A minibinder for a bacterial DUF433-containing protein

This site on a bacterial DUF433-containing protein posed a mixed chemical problem. A partner had to cover methionine, leucine and aromatic side chains along a helical stretch, while also meeting a patch where arginines and acidic residues surround a tryptophan.

Target sequence: MQFEDYFYFFEDEIRLKGHRIWIDDVVNYYHQGYSPEQIASEFPGLKLEVLYATIAYYLHNQAQIDAYITQLKAWRERQYQTARTNSMMHRLRERVQRSP

Starting binder, 90 residues: MSLKEILKEFYDELIKALEKNLKKIEKLKDPRLEKIYEEFKVLKVTAKKIKTANVSDNIKISVIEYADEQLLEALYPIERSEKYDKREKQ

Co-folded model of the target and the binder:
Amino acid sequence: MQFEDYFYFFEDEIRLKGHRIWIDDVVNYYHQGYSPEQIASEFPGLKLEVLYATIAYYLHNQAQIDAYITQLKAWRERQYQTARTNSMMHRLRERVQRSP
Amino acid sequence: MSLKEILKEFYDELIKALEKNLKKIEKLKDPRLEKIYEEFKVLKVTAKKIKTANVSDNIKISVIEYADEQLLEALYPIERSEKYDKREKQ
């Protein structure tokens, strides 16, 4: 069985097959210093085999996946800032300032 | 339109946004969204109470600001959960 058999690759996402868990969810805990057992406790229902396969895949492709996660975080921040330009608070301030 | 009237309109919008998100989260049945769901339930009750409460306009604005931030923070987790749900239904 290949490592890639544990994942679904779609667009710019790497998801653990059969789970609502993405590789960055696991790697983020790993970066915080969580042991594999501690990580497993954060994802009820995740089989230990799949978790260890995910960590092994990450360690094998560490530079590529770290770069991907950095880009993902930057993209998320840009989406947040874009949404904020038309947030409820932004619109409220505009409405009060533009009152005739 | 007075600030008081403007704020009532924004409270109505906030309550509708919270209700829409609560319905989305209920359909997704994603345990990772449970904290967001509980927070939005509390925010909805709070918004309904504060909308008509005899409190300063600054307090009413602060509630909108806090709730708006929570709605913004929830965009990514909800969107990602929705992508999973659509893929599993194909």
């Amino acid at each position: 069985m290949q490592f890639e058999d544990y994942f679904y690759f779609f667009e710019d996402e790497i998801r653990l097959k059969g789970h609502r868990i993405w590789i960055d969810d696991v790697v983020n805990y790993y970066h915080q210093g969580y042991s594999p057992e501690q990580i497993a406790s954060e994802f009820p229902g995740l089989k230990l085999e799949v978790l260890y396969a995910t960590i092994a895949y990450y360690l094998h492709n560490q530079a590529q996946i770290d770069a991907y996660i950095t880009q993902l975080k930057a993209w998320r921040e840009r989406q947040y800032q874009t949404a904020r330009t038309n947030s409820m608070m932004h619109r409220l301030r505009e409405r009060v300032q533009r009152s005739p | 339109m007075s600030l008081k009237e403007i704020l009532k309109e924004f409270y109505d919008e906030l309550i509708k946004a919270l209700e829409k998100n609560l319905k989305k989260i209920e359909k997704l049945k994603d345990p990772r969204l449970e904290k967001i769901y509980e927070e939005f339930k509390v925010l909805k009750v709070t918004a309904k109470k504060i909308k008509t409460a005899n409190v300063s306009d600054n307090i009413k604005i602060s509630v909108i600001e806090y709730a708006d931030e929570q709605l913004l923070e929830a965009l990514y987790p909800i969107e990602r959960s929705e992508k999973y749900d659509k893929r599993e239904k194909q």

In the starting model, the binder's first and third helices met around target Met88, Met89 and Leu92. The third helix continued past target Tyr80 and Trp75 to the charged patch around target Arg20 and Trp22.

All effects on binding described here were computed from modelled structures, and none was measured. Each trial applied several swaps to the incumbent, the best design so far. Swaps always name binder residues.

Trial 1. Ile6Val, Glu13Leu, Glu69Trp and Glu73Arg were together predicted to be harmful. Binder Val6 still lay against target Arg95, but binder Leu13 lost the salt bridge to target Arg91 and most of the contact with Met88. Binder Trp69 only grazed target Tyr80, where glutamate had made a hydrogen bond, and binder Arg73 found no partner. The new hydrophobic side chains apparently removed polar contacts without supplying packing in return.

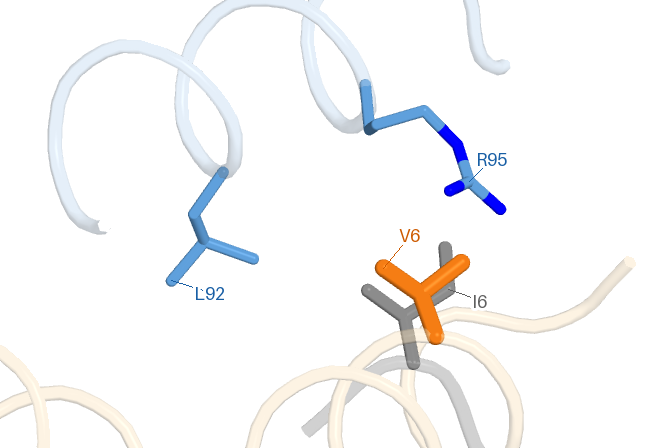
Ile6Val near target Leu92 and Arg95, with the old side chain in gray, the new one in orange and target residues in blue. Only one of the repeated predictions is pictured each time, with dashes for its possible hydrogen bonds; the text follows the consensus of the predictions, so the two can differ.

Trial 2. Arg32His with Glu69Asn was predicted to be harmless, and the incumbent stayed. Binder Arg32 had paired with target Asp25, touched Trp22 and hydrogen-bonded to the Arg20 backbone, whereas histidine simply rested on Arg20. Binder Asn69 lost the hydrogen bond to target Tyr80. Neither original side chain seemed essential.

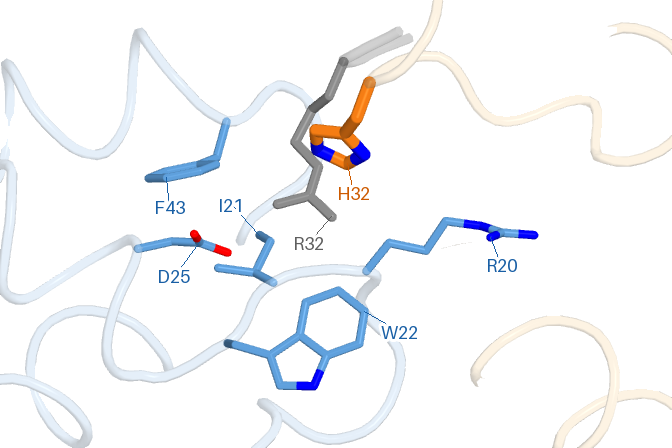
Arg32His beside target Arg20, Trp22 and Asp25.

Trial 3. Ile64Gln and Glu65Asp were predicted to be very harmful, leaving no reliable model of the complex. Binder Ile64 had nestled among target Met88, Met89 and Leu92, while binder Glu65 had paired with target Arg93. Placing an amide in that hydrophobic cluster was a plausible cause, although the shortened acid could have contributed.

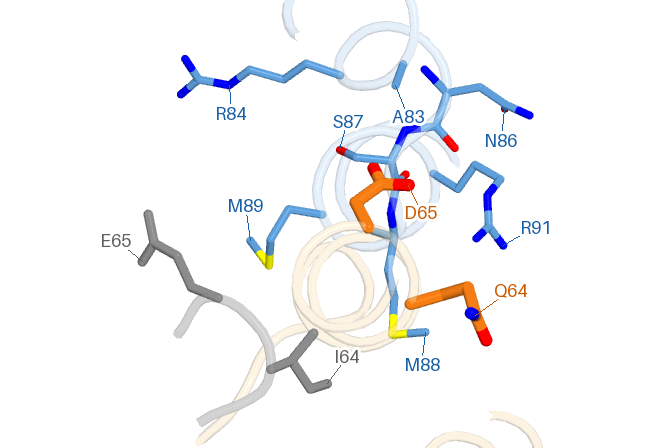
Glu65Asp and Ile64Gln laid onto the earlier design's pose, near target Ser87, Met88 and Met89.

Trial 4. For Phe10Tyr, Asp30Glu, Leu72Asn and Tyr84Leu, the predicted effect was severely harmful, and the binder could not be placed with confidence. Binder Phe10 had covered target Met88 and Leu92, binder Leu72 had met target Tyr80 and Ala83, and binder Asp30 and Tyr84 had both engaged target Arg20. With so many regions altered, no single swap could be blamed.

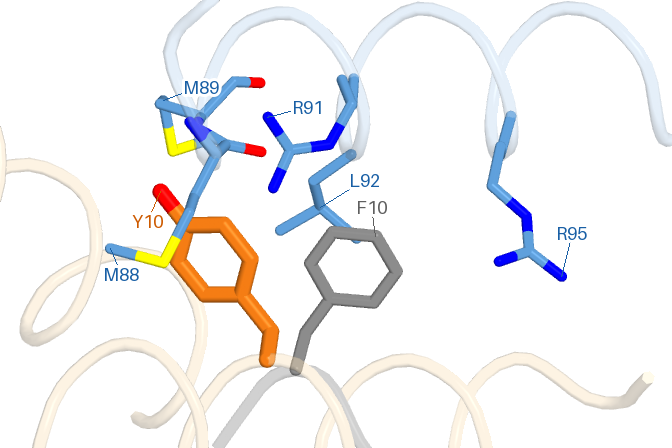
Phe10Tyr among target Met88, Arg91, Leu92 and Arg95.

Trial 5. The pair Asp68Leu and Arg87His was predicted to be strongly harmful, with no dependable bound arrangement. Binder Asp68 had hydrogen-bonded to target Ser87 and the backbone of Met88 and Met89. A small carboxylate suits exposed backbone amides, whose hydrogen bonds a leucine side chain cannot accept. Disturbing binder Arg87, which had lain on target Tyr8 and Phe10, may also have mattered.

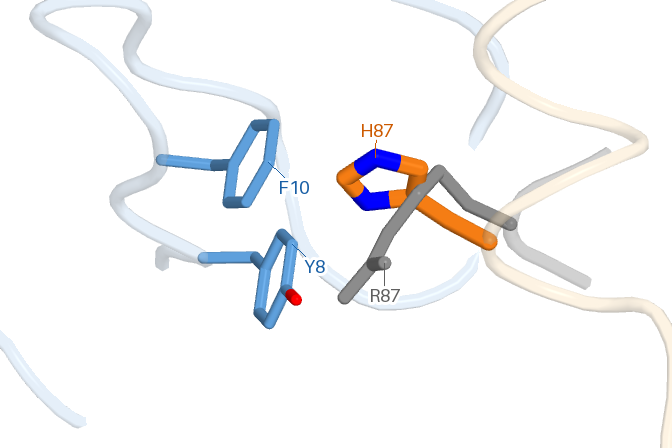
Arg87His next to target Tyr8 and Phe10.

Trial 6. Arg32Lys and Glu69Thr came out as harmless in the prediction and were not adopted. Binder Lys32 preserved the bridge to target Asp25 and the bond to the Arg20 backbone. Binder Thr69 lost touch with target Tyr80, again suggesting that this hydrogen bond was dispensable.

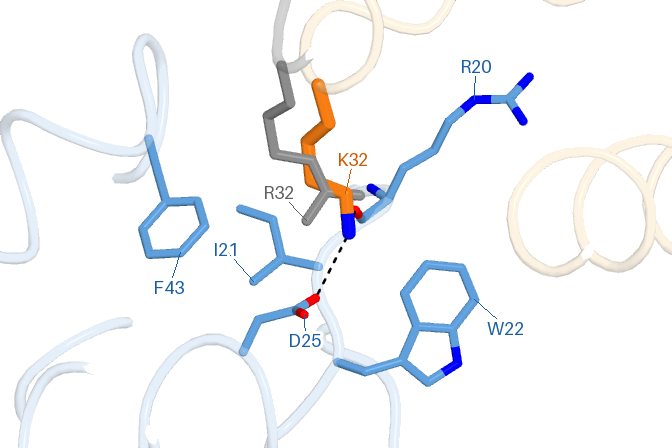
Arg32Lys with target Arg20, Trp22 and Asp25.

Trial 7. Combining Asp68Gln and Arg80Tyr was predicted to be very harmful, and the binder's position became uncertain. Glutamine is neutral and longer than aspartate, so it probably fitted the backbone of target Met88 and Met89 poorly. Tyrosine could not replace the salt bridges from binder Arg80 to target Asp24 and Asp25. Either change might have been enough.

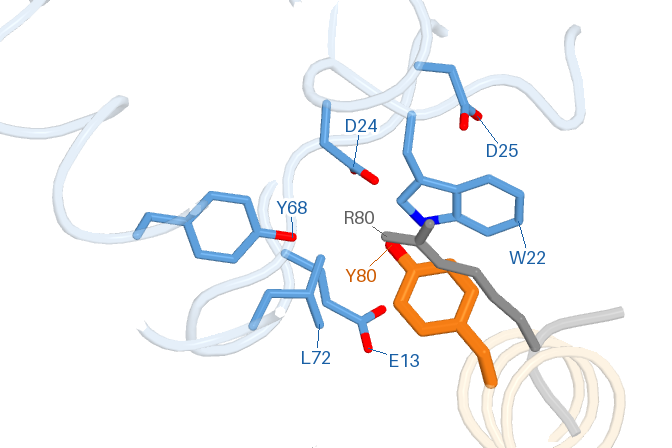
Arg80Tyr facing target Trp22, Asp24 and Asp25.

Trial 8. Leu3Tyr, Arg32Val, Asp68Lys and Glu69Ile were predicted to be highly harmful, yielding no trustworthy complex. Binder Leu3 had only brushed target Val96, and binder positions 32 and 69 had tolerated other swaps. Suspicion therefore fell on Asp68Lys, which put a long cation where the target backbone offered hydrogen-bond donors.

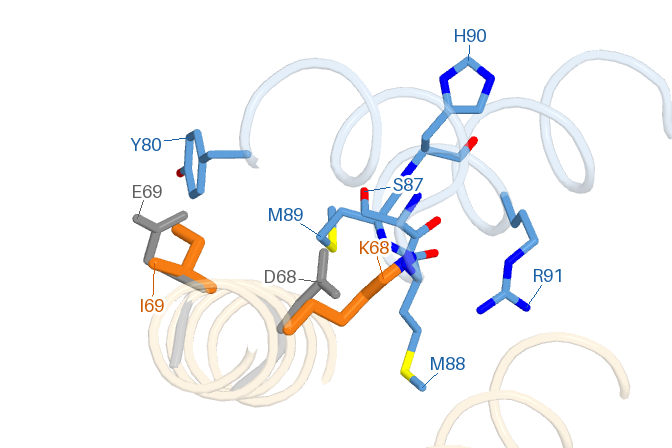
Asp68Lys and Glu69Ile laid onto the earlier design's pose, near target Tyr80, Ser87, Met88 and Met89.

Trial 9. Ile6Asp, Glu69Lys, Leu75Ala and Tyr84Phe had a harmful predicted effect. Binder Asp6 gained a salt bridge to target Arg95, but binder Glu9 and Phe10 lost their contacts with that arginine, so one bridge merely replaced another. Binder Lys69 scarcely reached target Tyr80, and binder Ala75 lost a faint contact with target Ala83. Binder Phe84 kept all of the tyrosine's packing partners.

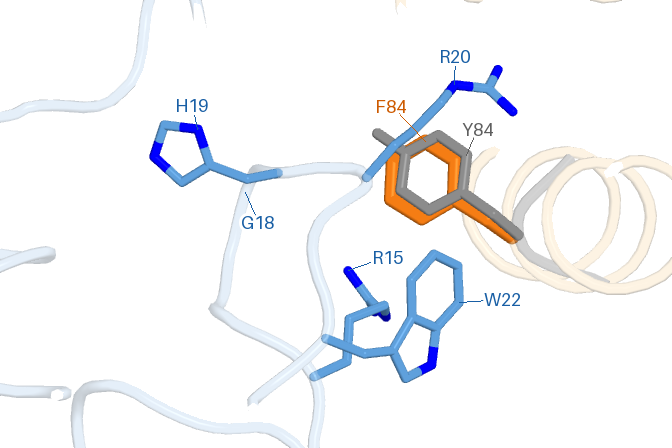
Tyr84Phe against target Arg15, His19, Arg20 and Trp22.

Trial 10. Met1Pro, Arg32Asn, Glu65Ala and Glu73Gln were predicted to be helpful, and all four entered the incumbent. Binder Asn32 kept the bond to the backbone of target Arg20, and binder Ala65 still touched target Met89, but the bridges to target Asp25 and Arg93 disappeared. Binder positions 1 and 73 remained marginal. The contacts did not explain the gain.

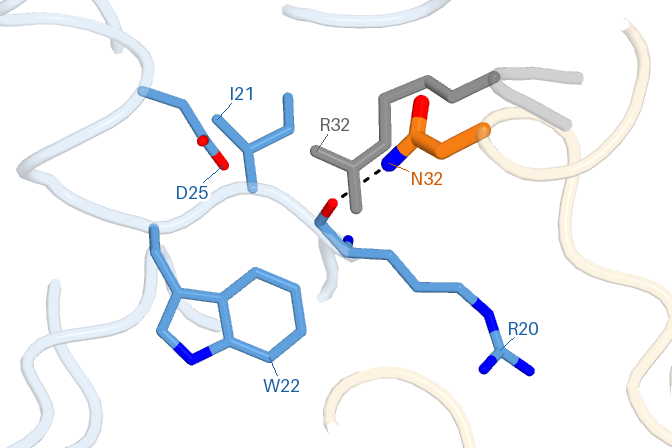
Arg32Asn near target Arg20, Trp22 and Asp25.

Trial 11. The set Glu69Lys, Gln73Glu, Ser81Ile and Tyr84Phe was predicted to be harmful. Binder Ser81 had hydrogen-bonded to target Arg20 through both backbone and side chain, while isoleucine hardly met it. Binder Lys69 gave up the bond to target Tyr80, and binder Phe84 kept its packing. The lost serine bonds offered one explanation, though the missing tyrosine hydroxyl could not be excluded.

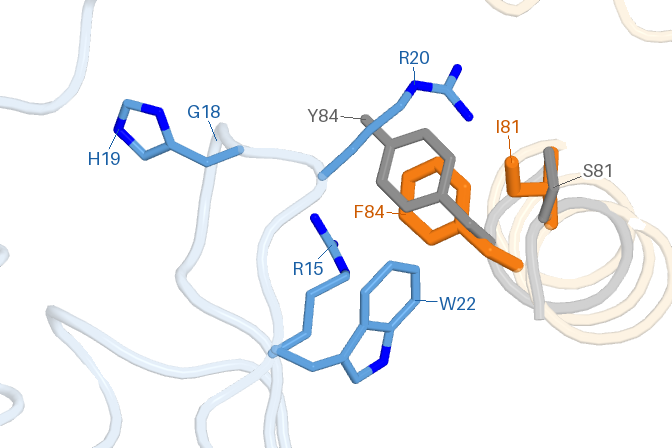
Tyr84Phe and Ser81Ile beside target Arg15, Arg20 and Trp22.

Trial 12. Ala17Thr together with Tyr76Trp was predicted to be helpful, and both were carried forward. Binder Thr17 gained a light touch on target Met88. Binder Trp76 lay on target Arg76, without the tyrosine's contact to target Trp75, and binder Tyr84 picked up target Trp22. A broad indole ring suits an arginine neighbour, but the contributions of the two swaps were not separated.

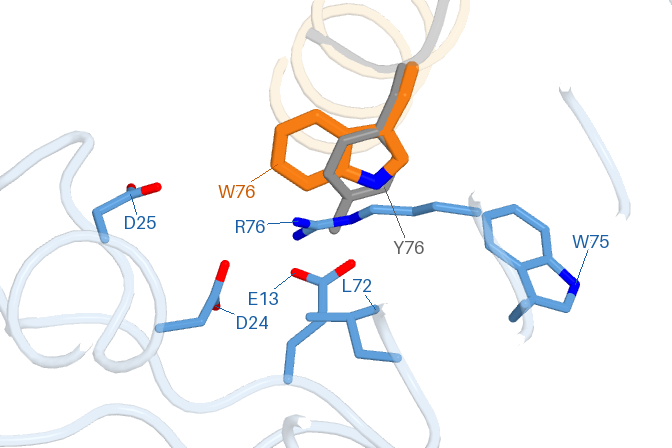
Tyr76Trp alongside target Leu72, Trp75 and Arg76.

Trial 13. With Glu13Lys, Leu14His, Asp30Glu and Arg80Gln, the predicted effect was very harmful, and no convincing placement emerged. The swaps reversed a charge facing target Arg91, put a polar ring by target Met88, lengthened the acid at target Arg20 and neutralized the partner of target Asp24 and Asp25. Several mismatches probably added up.

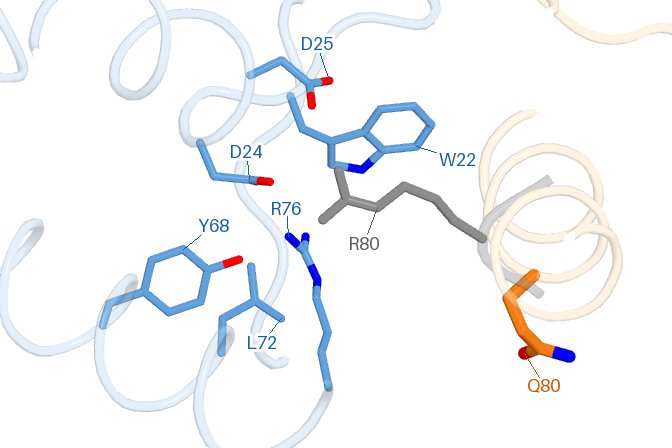
Arg80Gln laid onto the earlier design's pose, near target Trp22, Asp24, Asp25 and Arg76.

Trial 14. Glu38Asn, Asn58Ala, Glu79Trp and Asp85Asn were predicted to be helpful and joined the incumbent. Binder Trp79 settled against target Trp75, which glutamate had only skimmed. Binder Asn85 hydrogen-bonded to target Arg20, whereas the aspartate had by then lost its starting contact. Binder positions 38 and 58 made no lasting target contact, so the aromatic pairing and the new bond were the likelier contributors.

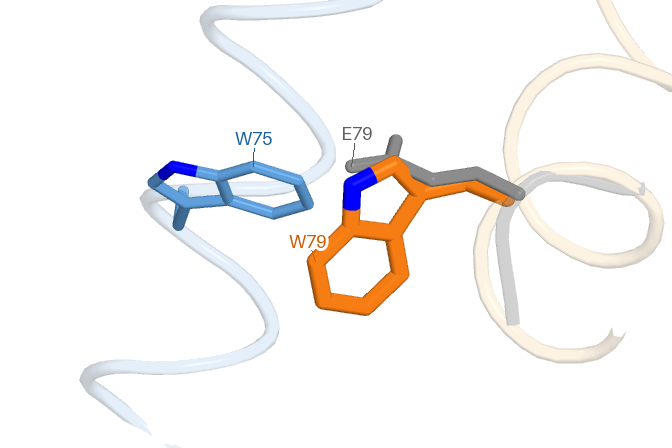
Glu79Trp next to target Trp75.

Trial 15. Pro1His and Leu14Val were predicted to be harmless, leaving the incumbent in place. Binder His1 stayed at the fringe near target Arg95 and Ser99. Binder Val14 still reached target Met88, which gained contact with binder Thr17 while losing binder Phe10 and Ile64. The packing seemed able to rearrange around a smaller hydrophobic residue.

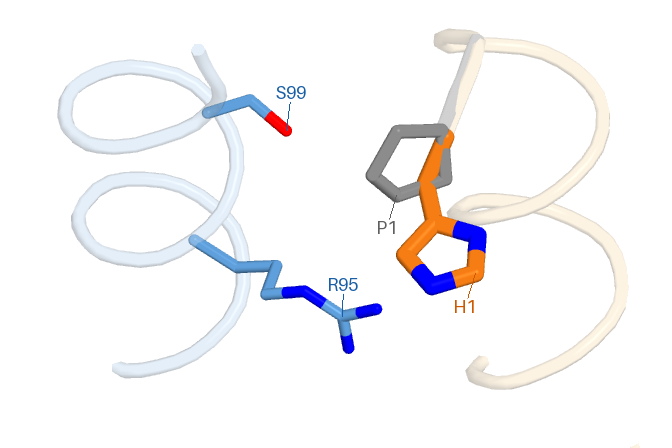
Pro1His near target Arg95 and Ser99.

Trial 16. Trp76Phe plus Trp79Glu was predicted to be harmful. Binder Phe76 retained the contacts that tryptophan by then made with target Leu72, Trp75 and Arg76, but binder Glu79 largely lost target Trp75. Binder Arg80 also sat close to the like charge of target Arg76. The result supported a role for the ring at binder position 79.

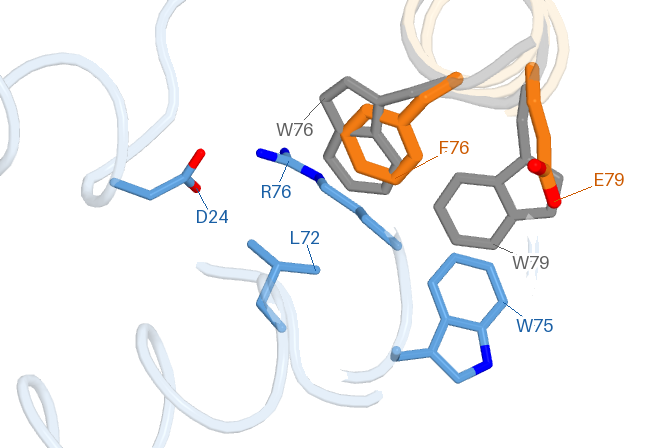
Trp76Phe and Trp79Glu with target Leu72, Trp75 and Arg76.

Trial 17. Taken together, Leu7Met, Leu14Val, Asp30His and Tyr84Ser were predicted to be severely harmful. Binder Met7 lost target Leu92, and binder His30 lost the salt bridge to target Arg20. Binder Ser84 hydrogen-bonded to that arginine and still touched target Trp22, but no longer covered target Arg15 or Arg20. A new bridge from binder Glu88 to target Arg20 evidently did not compensate. Since Leu14Val had been tolerated, the other swaps were more suspect.

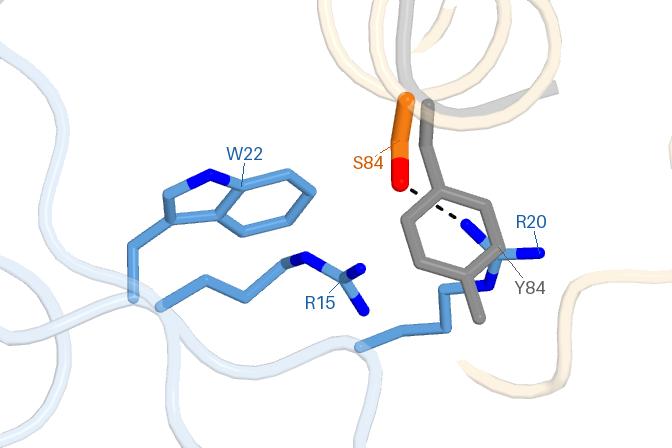
Tyr84Ser among target Arg15, Arg20 and Trp22.

Trial 18. Glu9Val, Glu13Gln, Leu14Arg and Asp68His were predicted to be very harmful, and the complex could not be modelled reliably. The swaps removed the acids paired with target Arg95 and Arg91, brought a charge beside target Met88, and replaced the carboxylate that had held its backbone. Any of these could have unsettled that end of the interface.

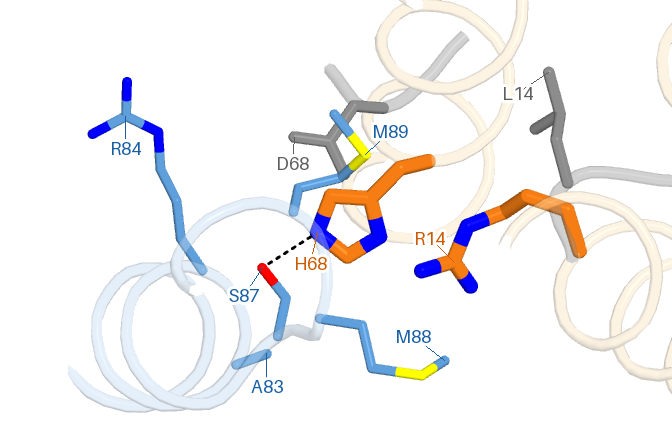
Asp68His and Leu14Arg near target Ser87, Met88 and Met89.

Trial 19. Ala65Glu, Glu69Lys, Trp76Phe and Arg87Glu were predicted to be harmless and were not kept. Binder Glu65 and Phe76 preserved the existing packing, while binder Lys69 left target Tyr80. Binder Glu87 stayed on target Tyr8 and Phe10 and turned a repulsion with target Arg15 into a salt bridge, perhaps offset by its closeness to target Glu13. Tolerance of Trp76Phe here pointed to Trp79Glu as the costlier swap in trial 16.

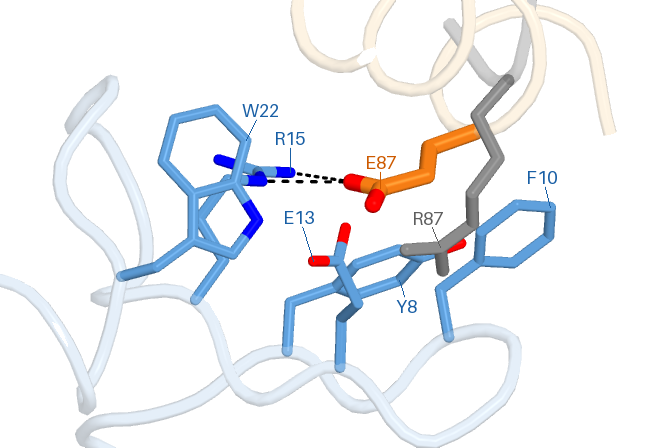
Arg87Glu beside target Tyr8, Phe10, Glu13 and Arg15.

The best design overall was the incumbent from trial 14, predicted to bind far better than the start and modelled with confidence. It carried Met1Pro, Ala17Thr, Arg32Asn, Glu38Asn, Asn58Ala, Glu65Ala, Glu73Gln, Tyr76Trp, Glu79Trp and Asp85Asn.

Final binder sequence: PSLKEILKEFYDELIKTLEKNLKKIEKLKDPNLEKIYNEFKVLKVTAKKIKTANVSDAIKISVIAYADEQLLQALWPIWRSEKYNKREKQ

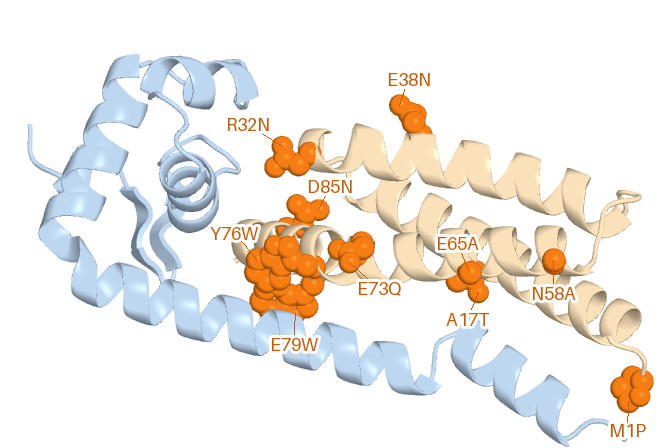
The whole final complex, with the target in pale blue, the binder in pale orange and side chains that differ from the start as orange spheres.

Because swaps always came in groups, the preferences of individual positions remained inferences. Around target Met88, Met89 and Leu92, the predictions favored a hydrophobic face of binder Leu7, Phe10, Ile61 and Ile64, with leucine or valine at 14. Binder Glu9 and Glu13 edged this face, opposite target Arg95 and Arg91. Binder Asp68 looked especially important as an acceptor for the target backbone, since no variant lacking it could be placed reliably.

Further along, the predictions favored binder Leu72 against target Tyr80, an aromatic ring at binder position 76, and binder Trp79 against target Trp75. At the charged patch they favored binder Arg80 for target Asp24 and Asp25, with binder Asp30, Ser81, Tyr84 and Asn85 around target Arg20. Binder positions 32, 65 and 69 were more forgiving, and salt bridges there were not required. The changes to avoid, on these predictions, were polar residues in the hydrophobic face, loss of binder Asp68 or Arg80, and removal of the rings at binder positions 79 and 84.